# Shaping a minibinder against a kinesin light chain

The target is a kinesin light chain from Rotaria, possibly a single domain of the protein. Its binding site combines helices near the start of the chain with helices and loops near the end.

Target sequence: MGDYSKALEFYEKSLKIKGKALPPNHPDLATSYNNIGLAYKNMGDYSKALEFYEKAHKIKEKALPPNHPSLATSYSNIGGVYDDMGDYSKALEFYEKDLEITKKALPPNHPDLATSYSNIGQVYNNMGDYSKALEFYEKDLEITKKALPPNHPDLATSYNNIGGVYDNMSDYSKALEFYEKSLKIKEKALPSNHPSLATSYNNIGMAYFGKGDYSKALSFLEKALLIKQKSLPPGHPSIKATKDKIDHVKKKM

The binder has 92 residues and meets this site with two helices, several loops and parts of its strands.

Starting binder sequence: RRRVVLKFTGSNSDPFDADDGDVTATASSDGTLELVFDDPDEHSDSEMAFVFVPFIIDLGGRLETEDGIIDQSDFEDFDEYLEYLKKLIRSQ

In silico complex, binder last:
Amino acid sequence: MGDYSKALEFYEKSLKIKGKALPPNHPDLATSYNNIGLAYKNMGDYSKALEFYEKAHKIKEKALPPNHPSLATSYSNIGGVYDDMGDYSKALEFYEKDLEITKKALPPNHPDLATSYSNIGQVYNNMGDYSKALEFYEKDLEITKKALPPNHPDLATSYNNIGGVYDNMSDYSKALEFYEKSLKIKEKALPSNHPSLATSYNNIGMAYFGKGDYSKALSFLEKALLIKQKSLPPGHPSIKATKDKIDHVKKKM
Amino acid sequence: RRRVVLKFTGSNSDPFDADDGDVTATASSDGTLELVFDDPDEHSDSEMAFVFVPFIIDLGGRLETEDGIIDQSDFEDFDEYLEYLKKLIRSQ
């Protein structure tokens, strides 16, 4: 992990210049604290991430009524930090607060409700409770199918998440069914060298490897490698990892 | 001096200028974010990319690139995303 503290200090200064005339309960100030919290979460500084997310939450509590959807966002941000920390009990606590508000505040087919279900499904998947993970990811998928066009990238994400649960269960046939639905959407929506396609090709390649179809595993892993080599510098660990997977598949052939 | 420019689709922020005496950030209404590093030898490539990250989040996170519209969620993890940003920065 690099030291991001100078970059974050500069960003905080720019927010002070931008927000000097703002009252302390202004929603733009809470948004800025959330962005800083996300940056610390990405760095793995969960203590700082929670500090800034709590600052944003306090502003929203003072400025907004108790069932306002922006309060649900605060809870989901905090839940995401606990999920990254592996504190799944706390993660579920906060994601359930998010879900409770979101259900009351928004219509039943609203995309934010799908996101709330997806977050809970992710925690259960990380816990290894695949039955619960599928239950919540399928609620996400049901809403997303109704709310969005059939080629929308969010639908591809929903399919990939379900495929990931089956992959974790070593049910590679089901994993491939959902990963390929996801890929079909992405190939129609995205340019051929898009980094999101490399993720799909890697997942499909590894699922074929799990099934023992080494010819197809190799084909998809080589597609992933080509995109990663365009996206990343030579010698990047992700490129090396994909090459090692390709070499391992070749040895099995 | 090192000047780096990124372009965004659908920015939700007002234009701004910020300057801390070392780094100048300018966000324009057309979705352009410019960072100027007065002393680039005092910053690693990682540090330069990291200065962009909070501004990218504030501007909606949707970068216009030759590979299409890029978002942090398009990558397996943050490290891959950061390396992609470093590549964009180096290409300028």
């Amino acid at each position: 992990m690099g030291d991001y503290s100078k970059a974050l200090e500069f960003y905080e200064k720019s927010l002070k210049i931008k927000g000097k005339a703002l009252p302390p309960n202004h929603p733009d100030l809470a948004t800025s604290y959330n962005n800083i919290g996300l940056a610390y979460k990405n760095m793995g500084d969960y203590s700082k991430a929670l500090e800034f997310y709590e600052k944003a939450h306090k502003i929203k509590e003072k400025a907004l009524p108790p069932n306002h959807p922006s309060l649900a966002t605060s809870y989901s941000n905090i839940g995401g930090v606990y999920d990254d920390m592996g504190d799944y009990s706390k993660a579920l606590e906060f994601y359930e607060k998010d879900l409770e508000i979101t259900k009351k505040a928004l219509p039943p087919n609203h995309p934010d409700l799908a996101t709330s279900y997806s977050n809970i499904g992710q925690v259960y998947n990380n816990m290894g409770d695949y039955s619960k993970a599928l239950e919540f990811y399928e609620k996400d998928l049901e809403i997303t199918k109704k709310a969005l066009p059939p080629n929308h990238p969010d639908l591809a994400t929903s399919y990939n998440n379900i495929g990931g649960v089956y992959d974790n269960m070593s049910d590679y046939s089901k994993a491939l069914e959902f990963y390929e639905k996801s890929l079909k959407i992405k190939e129609k929506a995205l340019p051929s060298n898009h980094p999101s396609l490399a993720t799909s090709y890697n997942n499909i390649g590894m699922a074929y490897f799990g099934k023992g179809d080494y010819s197809k595993a190799l084909s998809f892993l080589e597609k992933a490698l080509l995109i990663k080599q365009k996206s990343l510098p030579p010698g990047h660990p992700s490129i090396k990892a994909t090459k090692d997977k390709i070499d391992h598949v070749k040895k099995k052939m | 001096r090192r000047r780096v420019v990124l372009k965004f689709t659908g920015s939700n922020s007002d234009p701004f200028d910020a300057d801390d005496g070392d780094v100048t950030a300018t966000a324009s209404s057309d979705g352009t974010l410019e960072l100027v590093f007065d002393d680039p030898d005092e910053h690693s490539d990682s540090e330069m990319a990291f200065v962009f990250v909070p501004f990218i989040i504030d501007l909606g996170g949707r970068l216009e690139t030759e590979d299409g519209i890029i978002d942090q969620s398009d990558f397996e993890d943050f490290d891959e995303y950061l390396e992609y940003l470093k590549k964009l920065i180096r290409s300028q």

All structures and binding outcomes here are computed predictions, and none is measured in an experiment. Each design applies edits to the parent sequence, meaning the best binder so far.

## 1. A25V, F50M and E76D

Binder strand residue A25 touches target F10, F50 in the first helix rests against target Y4, and loop residue E76 grazes target T199. What do A25V, F50M and E76D do together?

Result: The design is predicted to bind more weakly, and the parent sequence stays. No reliable bound structure emerges, so contacts cannot show which edit is responsible.

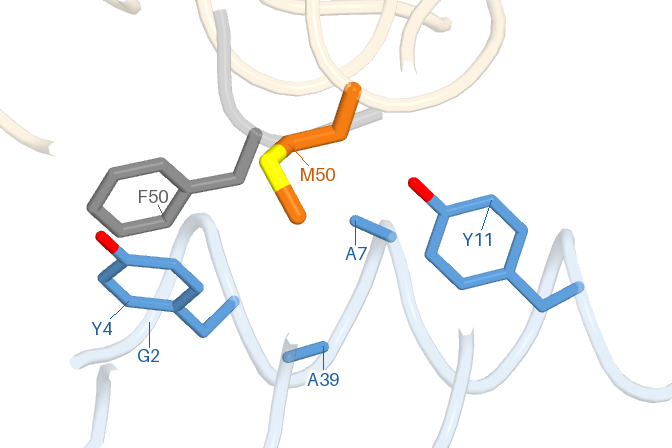
F50M near target Y4, A7 and Y11, with the old side chain gray, the new one orange and target residues blue. These views use one predicted model apiece and draw its polar contacts as dashes; the description keeps to bonds found in a majority of the models.

## 2. A18H, F50S and F78G

Binder strand residue A18 meets target S14, F50 meets target Y4, and F78 in the second helix meets target N42. How does a design with A18H, F50S and F78G fare?

Result: Predicted binding is weaker, and the edits are dropped. The binder's placement is uncertain. Removing two aromatic rings may cost packing, but A18H could also contribute.

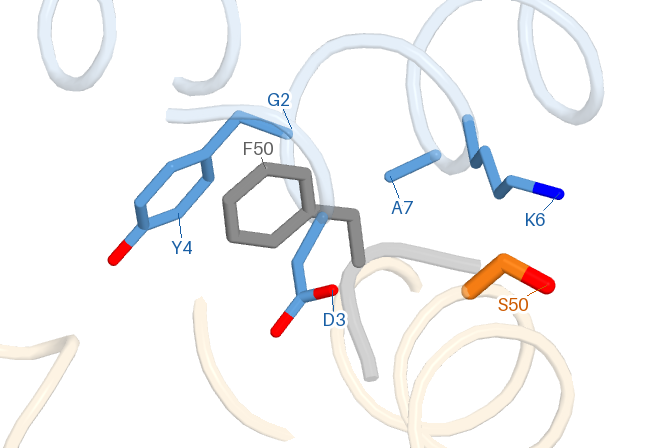
F50S beside target D3, Y4, K6 and A7.

## 3. V51L

In the binder's first helix, V51 lies against target A7 and F10. What follows from the longer side chain of V51L?

Result: The design is predicted to bind about as tightly as the parent sequence, which is retained. L51 keeps both neighbours and adds packing and a backbone hydrogen bond with target Y11, while binder A18 reaches target F10. These extra contacts bring no clear advantage.

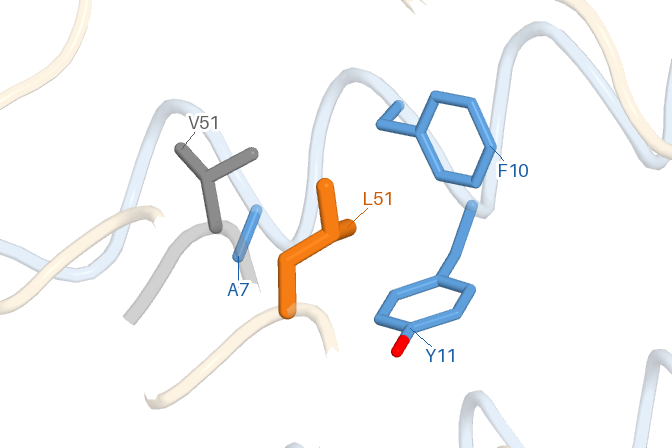
V51L with target A7, F10 and Y11.

## 4. K87G

K87, in the binder's second helix, hydrogen-bonds to the backbone of target K230. What happens when K87G removes the side chain?

Result: Predicted binding is essentially unchanged, and K87 stays. Glycine makes no lasting target contact, while binder D74 gains a backbone-to-backbone hydrogen bond with target S196. The lysine's bond may be dispensable, or the new one may compensate.

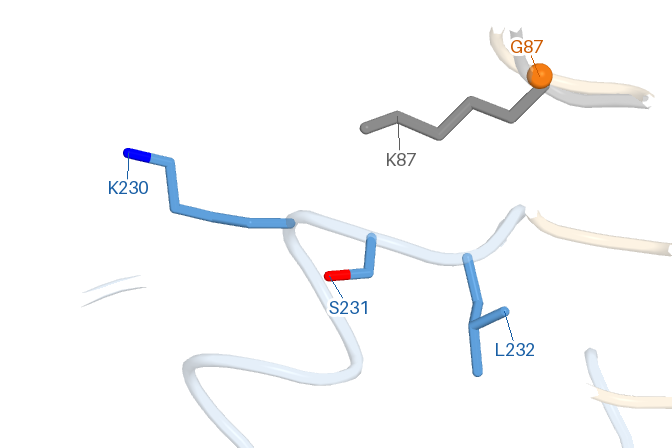
K87G near target K230, S231 and L232.

## 5. F50M and E76D

Binder F50 contacts target Y4, and binder E76 only brushes target T199. What do F50M and E76D do with binder A25 left in place?

Result: This design is predicted to bind more tightly and becomes the parent sequence. M50 touches target Y4 and M43, while D76 hydrogen-bonds to target T199 and forms a salt bridge with target K228. Elsewhere, binder E47 pairs with target K6, and binder I57 reaches target A39.

Flexible methionine may fit the nonpolar patch better, and the shorter acid may position its charge better, though neither edit is tested alone. Design 1 differs only by A25V, which implicates that edit in its loss, perhaps through crowding by the branched valine.

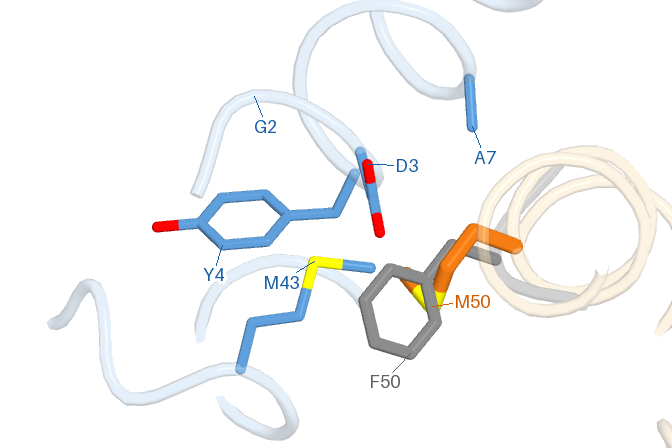
F50M among target Y4, A7 and M43.

## 6. S44H and V51I

Binder loop residue S44 scarcely reaches target D3, while V51 sits against target A7 and F10. What is the effect of S44H with V51I?

Result: The prediction is about level with the parent sequence, so neither edit is kept. H44 finds no steady partner, I51 touches only target F10, and binder E47 loses its salt bridge to target K6. Together with design 3, this suggests that position 51 tolerates several aliphatic shapes.

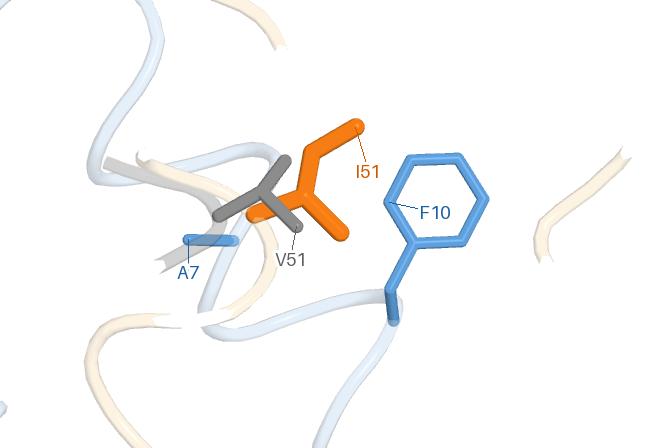
V51I beside target A7 and F10.

## 7. M50E

Binder M50 nestles against target Y4 and M43. How does the interface respond to M50E?

Result: The binder is predicted to bind more weakly, and M50 stays. E50 gives up both contacts and lies near target D3, another negative charge. Binder F78 gains target Y4 and binder Y84 gains target P195, but binder E47, V51 and I57 lose target K6, A7 and N35, respectively. Charge repulsion and lost nonpolar packing are the likely causes.

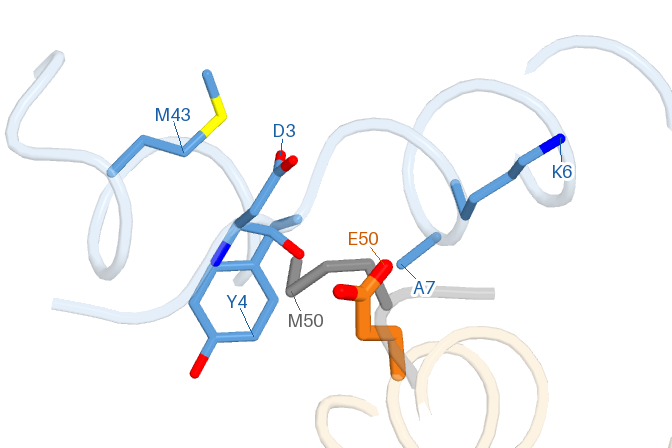
M50E with target D3, Y4 and M43.

## 8. E47L, F55A and D76N

In the binder's first helix, E47 pairs with target K6 but sits near the like-charged target D3, and F55 lies against target F10 and Y11. Binder D76 engages target T199 and K228. What comes of E47L, F55A and D76N?

Result: Binding is predicted to be far weaker, and the edits are discarded. There is no dependable complex to inspect. Losing the F55 ring or the D76 charge could plausibly matter, but the three effects cannot be separated.

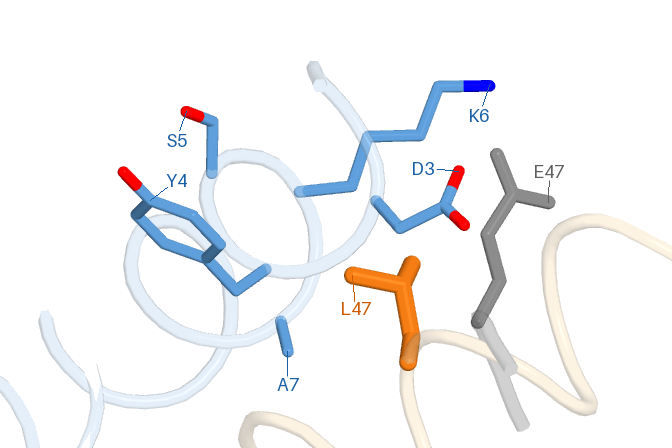
E47L, with the variant laid onto the parent's pose, near target D3, Y4 and K6.

## 9. I70P, D74L and F78M

In the loop between the binder's helices, I70 touches target H194 and P195, and D74 touches target H194 and S196. Binder F78 meets target N42. Where do I70P, D74L and F78M lead?

Result: The design is predicted to bind far more weakly, leaving the parent sequence in place. Its bound position is unresolved. Proline's constraint or the loss of aspartate might reshape the loop, though F78M may share the blame.

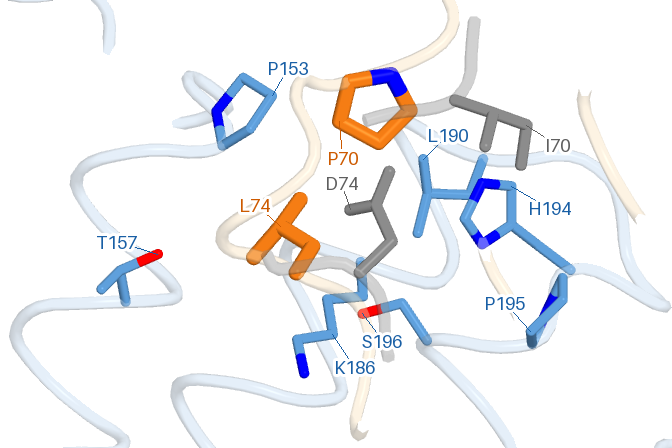
D74L and I70P near target H194, P195 and S196.

## 10. M50F and F78P

Binder M50 contacts target Y4 and M43, and binder F78 leans on target N42. What happens with M50F and F78P?

Result: Predicted binding falls sharply, and both edits are dropped. No trustworthy arrangement is found. The starting binder forms an interface with F50, so suspicion leans toward proline, which removes an aromatic ring and can distort a helix, but its effect is not isolated.

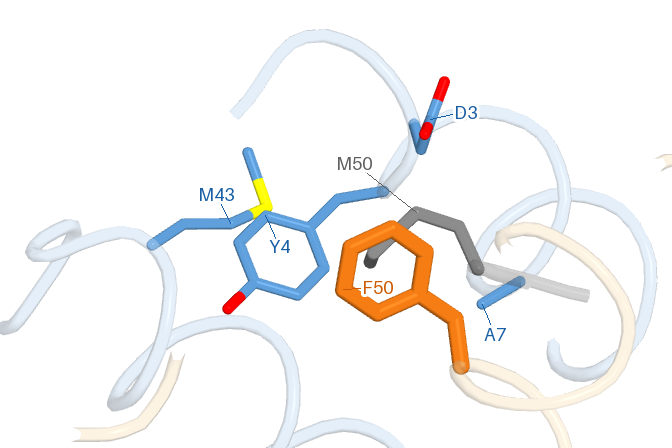
M50F beside target D3, Y4, A7 and M43.

## 11. E83Y

E83, on the binder's second helix, rests against target P233 and H236. What does E83Y change?

Result: This binder is predicted to bind far more weakly, so E83 remains. Y83 touches target S231, L232 and P233 but leaves target H236, and binder E47 loses its bridge to target K6. A smaller, acidic side chain may suit the histidine's surroundings better, although the contacts do not explain so large a drop.

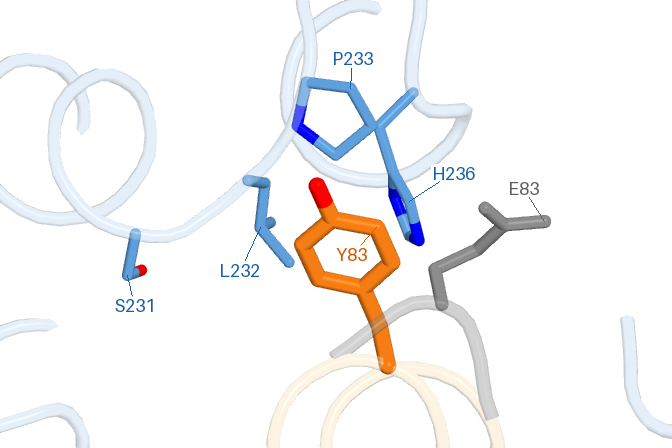
E83Y with target S231, L232, P233 and H236.

## 12. P54L

P54 sits within the binder's first helix, touching target Y11. How does P54L fare?

Result: The design is predicted to bind more tightly and takes over as the parent sequence. L54 spans target A7, L8 and Y11. Binder E42 gains a backbone hydrogen bond and a salt bridge with target K6, replacing the bridge from binder E47. Binder S46 meets target Y4, while binder I57 loses target A39. Leucine probably covers the nonpolar surface more fully, and removing proline may also steady the helix.

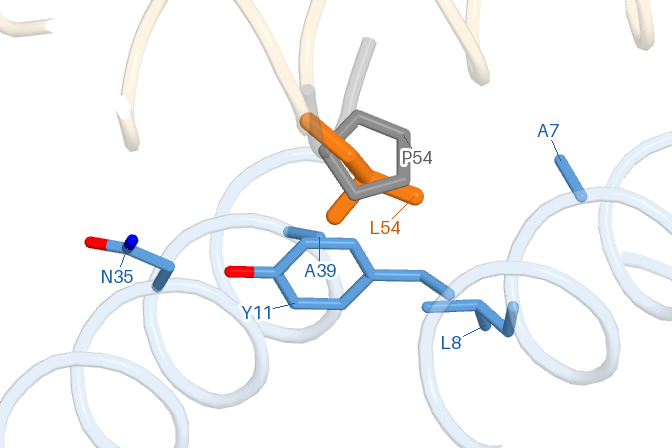
P54L against target A7, L8 and Y11.

## 13. H43F, I57F and I70L

Binder loop residue H43 skims target K6, I57 in the first helix contacts target N35 and L38, and I70 contacts target H194 and P195. What do H43F, I57F and I70L produce?

Result: Tighter binding is predicted, and all three edits enter the parent sequence. F43 lies against target K6, F57 adds target A39 to the earlier neighbours, and L70 retains only target P195. The phenylalanines may bury more surface, including the lysine's hydrocarbon stem, but no single edit can claim the gain.

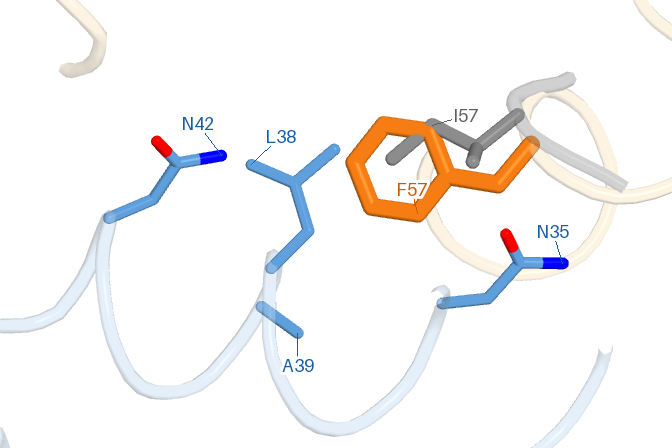
I57F among target N35, L38, A39 and N42.

## 14. F43E and F78L

Binder F43 rests on target K6, and binder F78 on target N42. What is the outcome of F43E with F78L?

Result: The design is predicted to bind more weakly and is set aside. E43 makes no steady contact despite the nearby lysine, while L78 touches target M1 and N42. Binder E42 loses its backbone hydrogen bond to target K6, and binder Q72 its hydrogen bond to target N42. Either ring may have helped hold neighbouring polar groups in place.

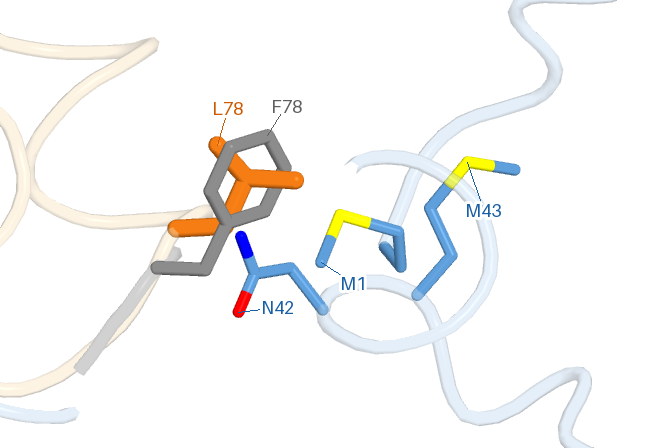
F78L near target M1, N42 and M43.

## The final design and what this target wants

Design 13 is the best overall, carrying H43F, F50M, P54L, I57F, I70L and E76D. It is predicted to bind far more tightly than the starting binder, with a confidently modelled interface.

Final binder sequence: RRRVVLKFTGSNSDPFDADDGDVTATASSDGTLELVFDDPDEFSDSEMAMVFVLFIFDLGGRLETEDGILDQSDFDDFDEYLEYLKKLIRSQ

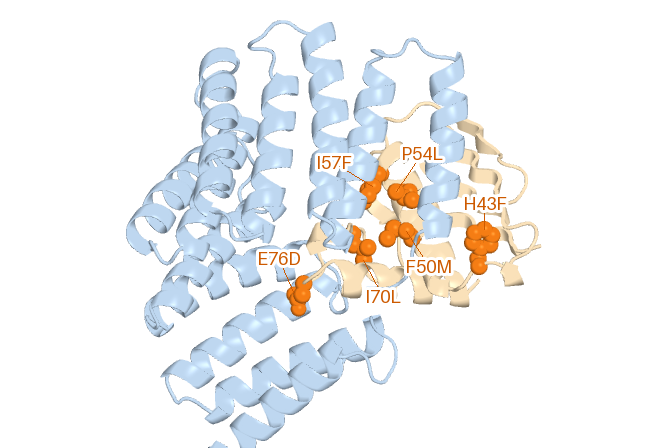
The whole final complex, with the target pale blue, the binder pale orange and side chains that differ from the start as orange spheres.

The predictions favor a nonpolar face on the binder's first helix: methionine at 50 against target Y4, A7 and M43, leucine at 54 against target A7, L8 and Y11, and phenylalanines at 55 and 57. Binder position 51 accepts valine, leucine or isoleucine. Alongside this face, binder D58 hydrogen-bonds to target Y11 and N35, and binder F43 covers target K6.

Across the site, they favor well-placed acids: binder D76 at target T199 and K228, binder E80 at target K228 and S238, and binder E83 beside target H236. Binder L70 and F75 provide nonpolar contact with target P195. Single edits directly support binder M50, L54 and E83, whereas the other preferences rest on combined edits or modelled contacts.

The predictions argue against an acid at binder position 50, tyrosine at 83 and valine at 25. Every design replacing binder F78 also loses predicted affinity, though always alongside other edits, so keeping that ring is the cautious choice.